Swapping side chains on a minibinder for a sensor histidine kinase

The target is a sensor histidine kinase from Aliarcobacter cryaerophilus.

Target sequence: MCLENQLKQALINILINAKDAIKNNNIENGEIFISVKKNKSSVEILIEDNGGGIADKEILKSIFYIYFTTKKESHGTGIGLYMTKIIIEQNLGGKIKAKNQNNGLKFKIKLPILTI

Starting minibinder: MSYEKEKEEYFESPNGDPVYVLIRIWRDPNNPDDVVLQIRLRIKKEDAEDLRKDFEELVEELKKII

A model of the two together, with the target as the first chain:
Amino acid sequence: MCLENQLKQALINILINAKDAIKNNNIENGEIFISVKKNKSSVEILIEDNGGGIADKEILKSIFYIYFTTKKESHGTGIGLYMTKIIIEQNLGGKIKAKNQNNGLKFKIKLPILTI
Amino acid sequence: MSYEKEKEEYFESPNGDPVYVLIRIWRDPNNPDDVVLQIRLRIKKEDAEDLRKDFEELVEELKKII
């Protein structure tokens, strides 16, 4: 019933992550760049910020697998990027990756068109 | 780029500062089902406190393409 709502939640989680990075790293002129490219077979979504990225390589490799925020934080689910990976890769049949780029974090999502 | 631009918009943040938003939508004339949407949000640190509803509206627009 809710594949559409799951995609919405995944994208919101990524956007909130970008906004939090901008706030927490005191980026005075924060930017979020979003690109959606759709053809007949797939959708590619890029979400990129200038919020400082993740300097710790172990944390960066683990951002989709670490559950550490819900007990002490005011964030919603507290497992936003973990759930985002589950939604994209298990429920929607896509792929998500993240890397540091341009003094921020860049997420790349690929989805097959039939899951939307 | 030979694609058609469809829309550019600006709006004001809840804190009264202008938020520069460039929204570009275009189609390849030879492949009209191929669509590219690009959005650039400019966010001052103080505006970053509560953007969930703004992001919900933004995602609703993205879903029209996706």
């Amino acid at each position: 019933m809710c594949l559409e709502n799951q995609l919405k939640q995944a994208l919101i989680n990524i956007l909130i992550n970008a906004k939090d990075a901008i706030k927490n790293n005191n980026i005075e002129n924060g930017e979020i760049f979003i690109s959606v490219k759709k053809n007949k077979s797939s959708v590619e979504i890029l979400i990129e910020d200038n919020g400082g990225g993740i300097a710790d390589k172990e944390i960066l490799k683990s951002i989709f697998y670490i559950y550490f925020t819900t007990k002490k934080e005011s964030h919603g689910t507290g497992i936003g990027l973990y759930m985002t990976k589950i939604i994209i890769e298990q429920n929607l049949g896509g792929k998500i990756k993240a890397k540091n780029q341009n003094n921020g974090l860049k997420f790349k999502i690929k989805l097959p068109i039939l899951t939307i | 780029m030979s694609y058609e631009k469809e829309k550019e918009e600006y709006f004001e943040s809840p804190n009264g500062d202008p938020v520069y938003v460039l929204i570009r939508i275009w189609r390849d004339p030879n492949n009209p089902d191929d669509v590219v949407l690009q959005i650039r949000l400019r966010i001052k640190k103080e505006d970053a406190e509560d953007l969930r509803k703004d992001f919900e509206e933004l995602v609703e627009e993205l879903k029209k393409i996706i």

Every structure and binding outcome here is predicted by computation; none is measured.

Round 1. The swap p.Leu51Gln puts a polar amide on the binder's helix, where leucine rests against target Lys19. Predicted affinity is about the same, so the starting design remains the incumbent, the best so far and the base for the next swap. Glutamine also lies against Lys19, which suggests that this contact does not require a strictly hydrophobic partner.

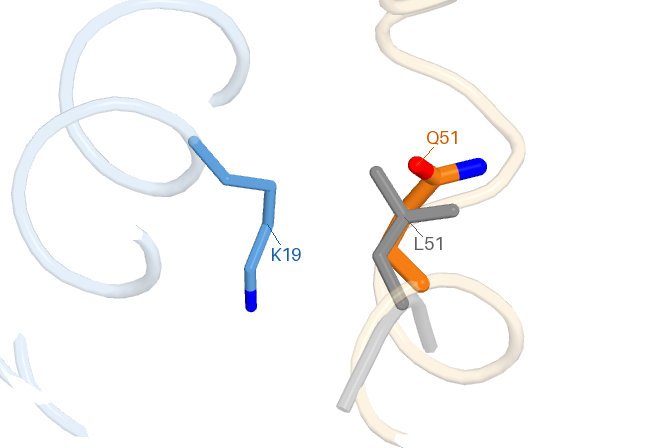
The p.Leu51Gln swap beside target Lys19, with the old side chain in gray, the new one in orange and the target in blue. Here and below, any dashes link polar atoms that lie close in one sampled model; some don't hold up in repeat predictions, and the text doesn't count them.

Round 2. Further along the helix, p.Glu56Arg reverses the charge of a residue that leans on target Ile12. The calculation has no real preference, and the incumbent stays. Arginine only grazes Ile12, so neither that contact nor the negative charge seems essential.

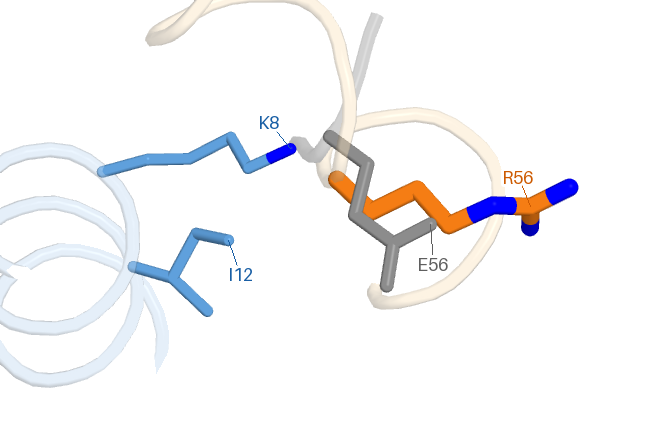
The p.Glu56Arg swap with target Lys8 and Ile12.

Round 3. The pair p.Gln38Glu/p.Ile39Met alters the binder strand that runs along the target's sheet. Gln38 touches target Phe33 and Ser35, while Ile39 meets target Ile34 through both side chain and backbone. The modelled interface holds level, and neither swap is kept. Glutamate retains Phe33 but not Ser35, and methionine keeps only the backbone hydrogen bond. The intact strand pairing, or a new salt bridge from binder Lys45 to target Glu28, may make up for the lost packing.

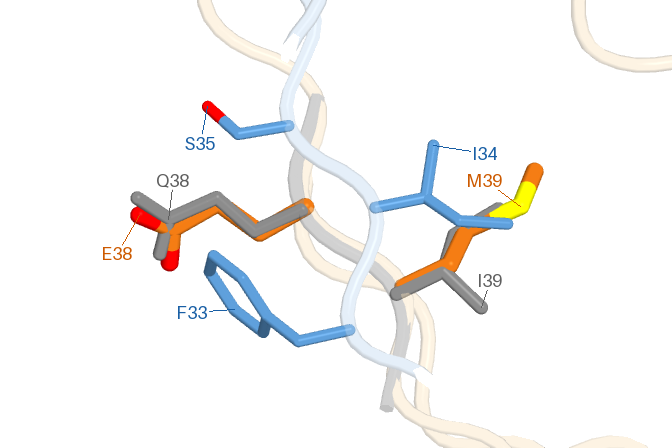
The p.Gln38Glu/p.Ile39Met swaps with target Phe33, Ile34 and Ser35.

Round 4. At the end of the helix, p.Ile65Thr replaces a residue that just brushes target Val36 and Lys38. Predicted affinity hardly moves, and isoleucine stays. Threonine has only a glancing contact with Lys38; in this design there is probably little packing here to lose.

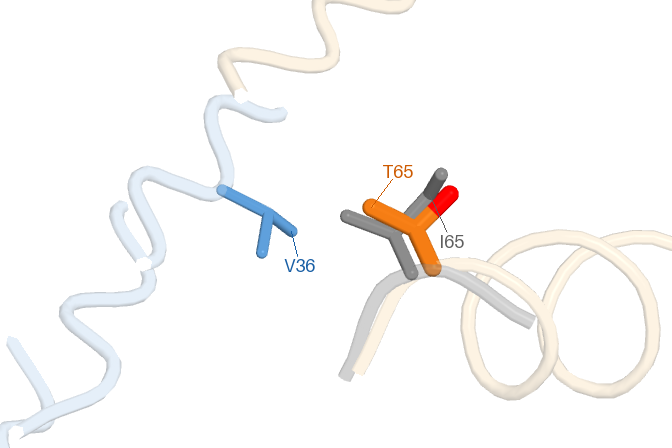
The p.Ile65Thr swap near target Val36.

Round 5. In the loop before the helix, p.Glu49Asp shortens an acid that lies against target Lys23 and forms a salt bridge with it. The result is effectively a tie, leaving the incumbent in place. Aspartate pairs with both target Lys19 and Lys23 but also sits near target Asp20, so repulsion may cancel the added attraction.

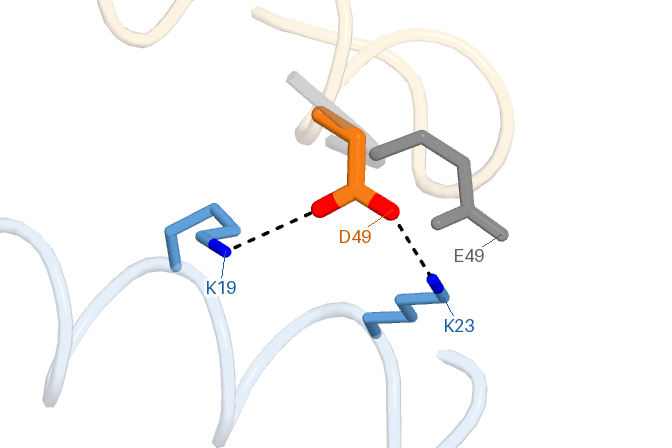
The p.Glu49Asp swap with target Lys19 and Lys23.

Round 6. With p.Glu49Arg, the same binder residue, the acidic partner of target Lys23, becomes positive. The calculation is indifferent, and glutamate is retained. Arginine gives up the salt bridge, and a hydrogen bond involving the backbone links it to target Lys19. Since either charge is tolerated, the original ion pair probably contributes little.

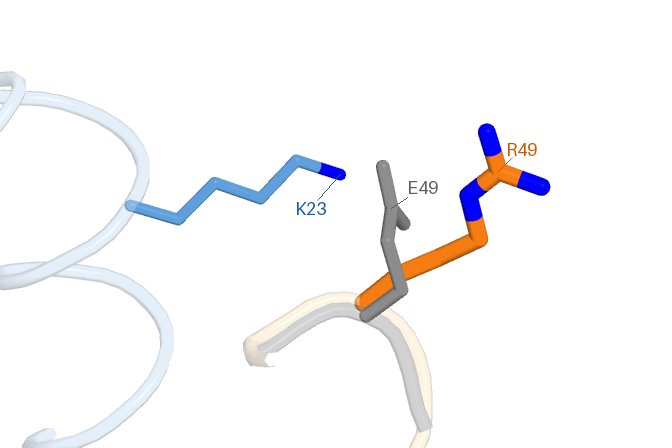
The p.Glu49Arg swap next to target Lys23.

Round 7. Back on the helix, p.Lys63Met removes the charge from a side chain that contacts target Glu4. Predicted affinity rises, and this design becomes the incumbent. Methionine keeps Glu4 and also reaches target Leu7 and Lys8. A flexible, nonpolar chain plausibly suits the leucine and the hydrocarbon stem of Lys8 better than another lysine does. Elsewhere, binder Asn31 gains a hydrogen bond to target Lys40, and binder Val59 meets target Ile12.

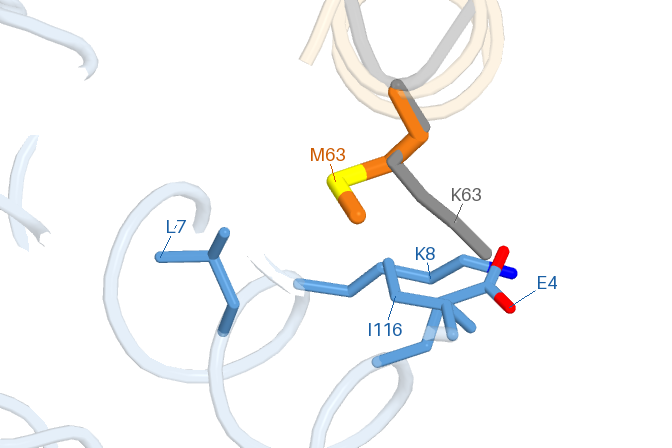
The p.Lys63Met swap with target Glu4, Leu7, Lys8 and Ile116.

Round 8. The swaps p.Gln38Met/p.Ile65Asp change strand and helix together. In the incumbent, Gln38 lies on target Phe33, and Ile65 has a backbone hydrogen bond to target Lys38. The modelled interface deteriorates sharply, and both are dropped. Methionine still touches Phe33, but aspartate scarcely reaches Lys38, and binder Asn31, Asp34 and Val36 lose their contacts with target Lys40, Asn39 and Lys37. An acid at the helix end may unsettle this region, though the two swaps' effects cannot be separated.

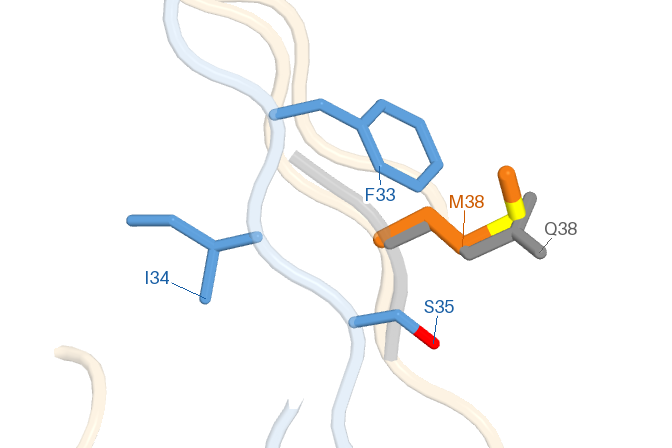
The p.Gln38Met swap with target Phe33, Ile34 and Ser35.

Round 9. At the binder's last residue, p.Ile66Asp replaces an isoleucine that nestles against target Leu7, Val43 and Ile45 and has a backbone hydrogen bond to target Lys38. The swap is disfavored by the calculation and discarded. Aspartate keeps that bond and adds a salt bridge to Lys38, but the hydrophobic contacts vanish, as does the one between binder Leu62 and target Ile34. The ion pair apparently cannot repay the lost packing.

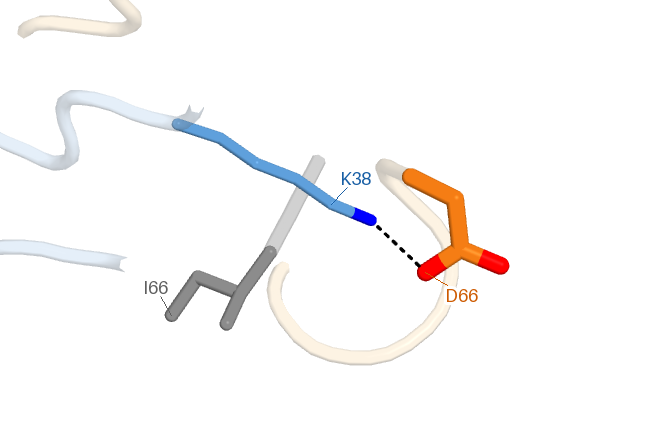
The p.Ile66Asp swap beside target Lys38, with the old binder superimposed on the new pose.

Round 10. The swap p.Ile66Asn puts a neutral amide in place of that same isoleucine, against target Leu7, Val43 and Ile45. Predicted affinity falls, so isoleucine stays. Asparagine merely skims target Lys38. Taken with the aspartate result, this points to lost hydrophobic contact, more than negative charge, as the likely problem.

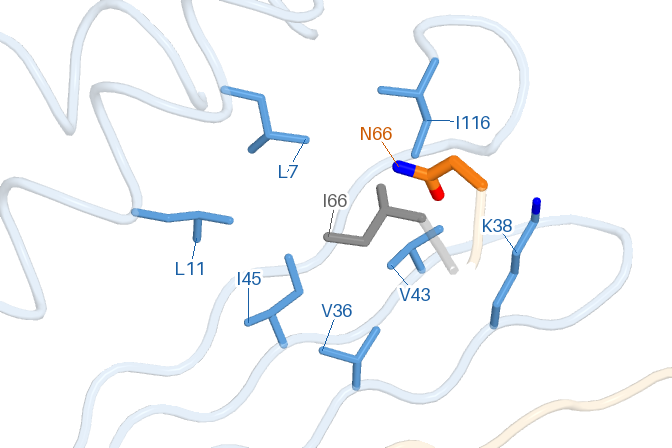
The p.Ile66Asn swap among target residues including Leu7, Val36, Lys38, Val43 and Ile45.

Round 11. In the loop after the strand, p.Lys45Arg exchanges a lysine that touches and hydrogen bonds to target Asn26. The modelled interface comes out about even, and lysine remains. Arginine spreads across target Asn26, Ile27 and Glu28, making a salt bridge and a backbone hydrogen bond with Glu28. These added contacts do not explain the flat result.

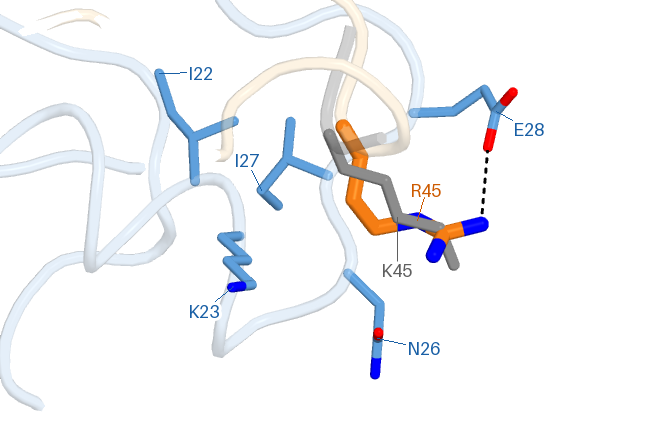
The p.Lys45Arg swap with target Ile22, Lys23, Asn26, Ile27 and Glu28.

Round 12. Both swaps in p.Leu37Glu/p.Leu41Ile sit on the binder strand, where Leu37 meets target Val36 and Leu41 meets target Ile32, each through packing and backbone pairing. The calculation favors the combination, and both swaps join Met63 in the incumbent. The backbone bonds persist, and isoleucine still rests on Ile32, while glutamate no longer packs against Val36. Binder Ile66 picks up that valine, and binder Asp33 and Lys45 settle against target Lys40 and Glu28. Beta-branched isoleucine generally suits a strand and may help, but neither swap can be credited from this round.

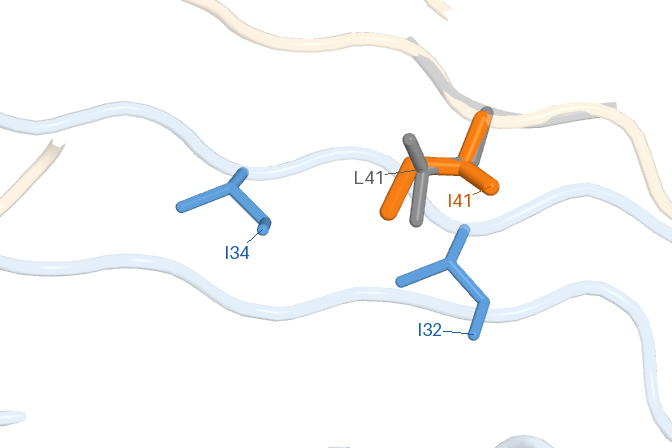
The p.Leu41Ile swap with target Ile32 and Ile34.

Round 13. On the helix, p.Phe55Tyr adds a hydroxyl to a ring surrounded by target Leu15, Ile16, Lys19 and Ile32. Predicted affinity falls steeply, and phenylalanine is kept. Tyrosine holds Leu15 and Lys19 but loses both isoleucines. Binder Ile43 and Leu51 also part from target Ile32 and Lys19, while binder Arg52 and Leu62 gain contacts with target Ile16 and Val36. The largely nonpolar site probably has neither room nor a hydrogen bonding partner for the hydroxyl.

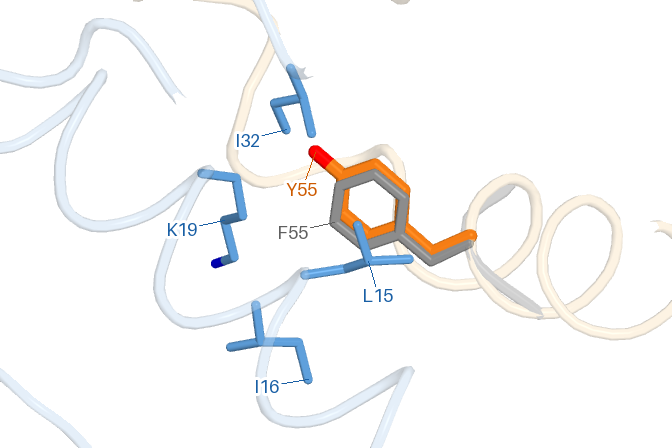
The p.Phe55Tyr swap with target Leu15, Ile16, Lys19 and Ile32.

Round 14. Near the strand's end, p.Ile43Phe enlarges a residue that touches target Ile32 and pairs with the backbone of target Gly30. The modelled interface improves, making this the incumbent. Phenylalanine preserves both interactions and adds packing against target Lys19, Ile22 and Gly30. The ring likely fills space between the target's helix and sheet that isoleucine leaves open. Farther away, binder Val35 gains contact with target Lys38, and binder Ile65 with target Val36.

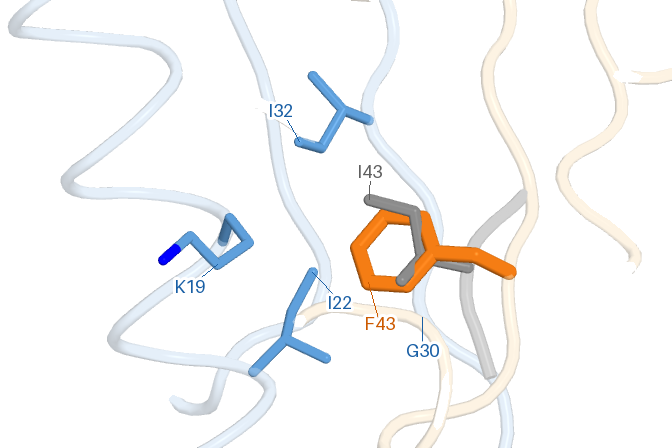
The p.Ile43Phe swap with target Lys19, Ile22, Gly30 and Ile32.

Round 15. The pair p.Glu37Leu/p.Ile65Val restores the strand's leucine and trims a side chain at the helix end. Glu37 pairs with the backbone of target Val36; Ile65 leans on that valine and has a backbone hydrogen bond to target Lys38. Predicted affinity is essentially unchanged, and the incumbent stands. Both hydrogen bonds survive, although binder residues 65 and 66 lose their packing on Val36. Glutamate thus looks dispensable, hinting that binder Ile41 matters more in round 12, though the accompanying valine swap leaves this unproven.

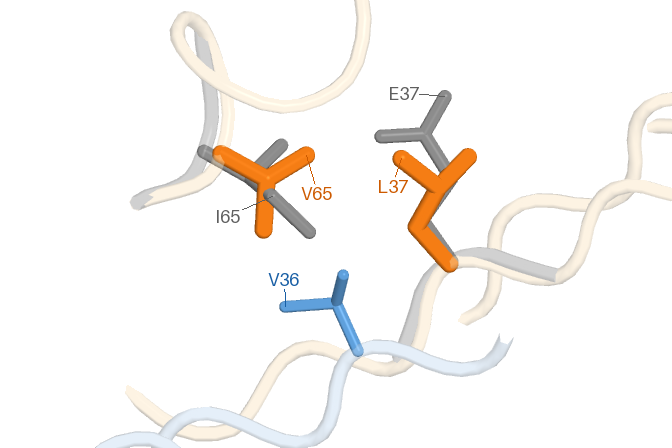
The p.Glu37Leu/p.Ile65Val swaps around target Val36.

Round 16. With p.Ile65Tyr, a large aromatic replaces the isoleucine that touches target Val36 and bonds to target Lys38. The calculation disfavors it, and it is not carried forward. Tyrosine loses both interactions, only brushing Lys38, and binder Val35 and Gln38 slip off target Lys38 and Ser35. Given that threonine and valine are tolerated earlier, a compact, beta-branched shape may be what fits.

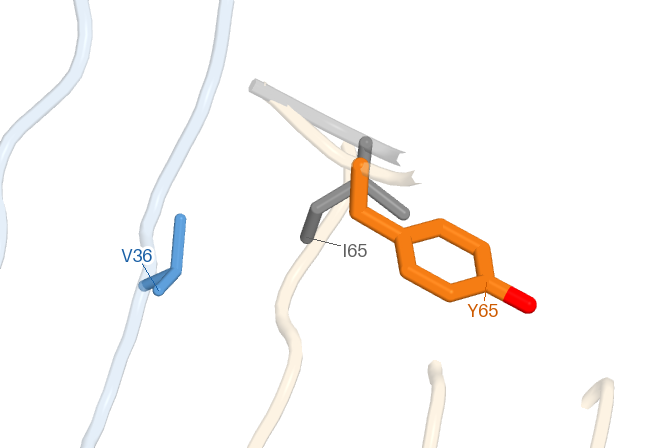
The p.Ile65Tyr swap near target Val36.

Round 17. The helix swap p.Glu60Phe replaces an acid that lies along target Lys8 and forms a salt bridge with it. The modelled interface deteriorates, so glutamate stays. Phenylalanine makes little contact with Lys8, and binder Ile65 loses touch with target Val36. The likely cost is giving up a charge pair without gaining any packing in return.

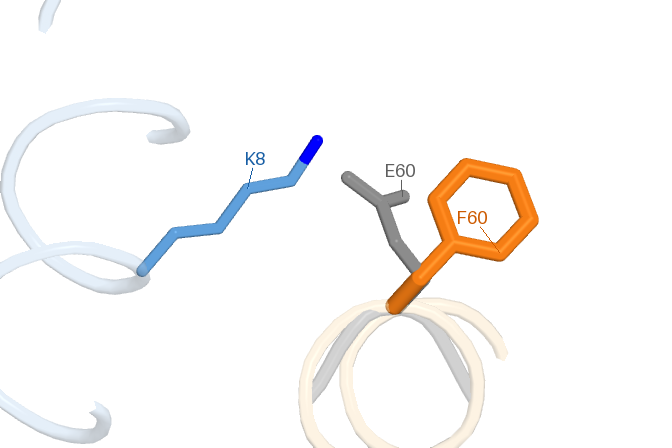
The p.Glu60Phe swap beside target Lys8.

The best design overall is the incumbent from round 14, carrying p.Leu37Glu/p.Leu41Ile/p.Ile43Phe/p.Lys63Met. The calculation favors it over the start by a wide margin, and its interface is predicted with confidence.

Final minibinder: MSYEKEKEEYFESPNGDPVYVLIRIWRDPNNPDDVVEQIRIRFKKEDAEDLRKDFEELVEELMKII

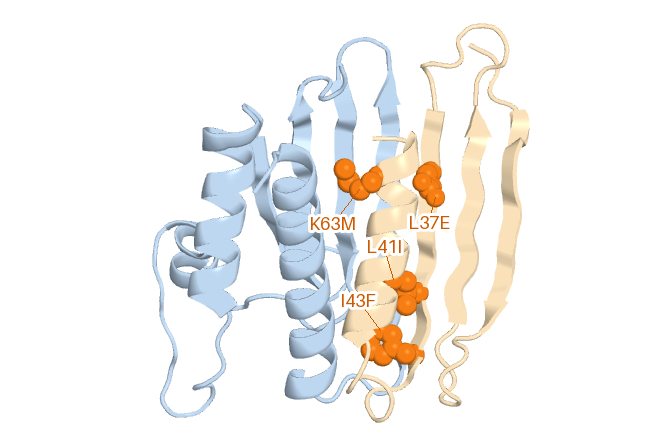
The final complex, with the target in pale blue, the binder in pale orange and the side chains that differ from the start as orange spheres.

Against this target, the predictions favor a strand that extends the target's sheet and a helix that covers the adjoining hydrophobic surface. Binder residues 35, 37, 39, 41 and 43 pair through their backbones with target Lys38, Val36, Ile34, Ile32 and Gly30. Along that strand, the favored design has phenylalanine at 43, reaching toward target Ile22, and isoleucine at 41, while 37 accepts leucine or glutamate.

On the binder's helix and tail, the models prefer phenylalanine at 55 against target Leu15, Ile16 and Ile32, glutamate at 60 opposite target Lys8, methionine at 63 beside target Leu7, and hydrophobic isoleucine at 66 against target Leu7, Val43 and Ile45. Binder Val59 and Leu62 add nonpolar contacts but are never varied, and position 65 appears to suit a compact, beta-branched residue.

The predictions argue against a hydroxyl on the ring at binder position 55, phenylalanine at 60, tyrosine and possibly aspartate at 65, and small polar residues at 66. The swaps tried at 45, 49, 51 and 56 make little difference, even when they add salt bridges. The clearest gains in predicted affinity come from fitting nonpolar side chains more fully against the target while keeping the strand paired.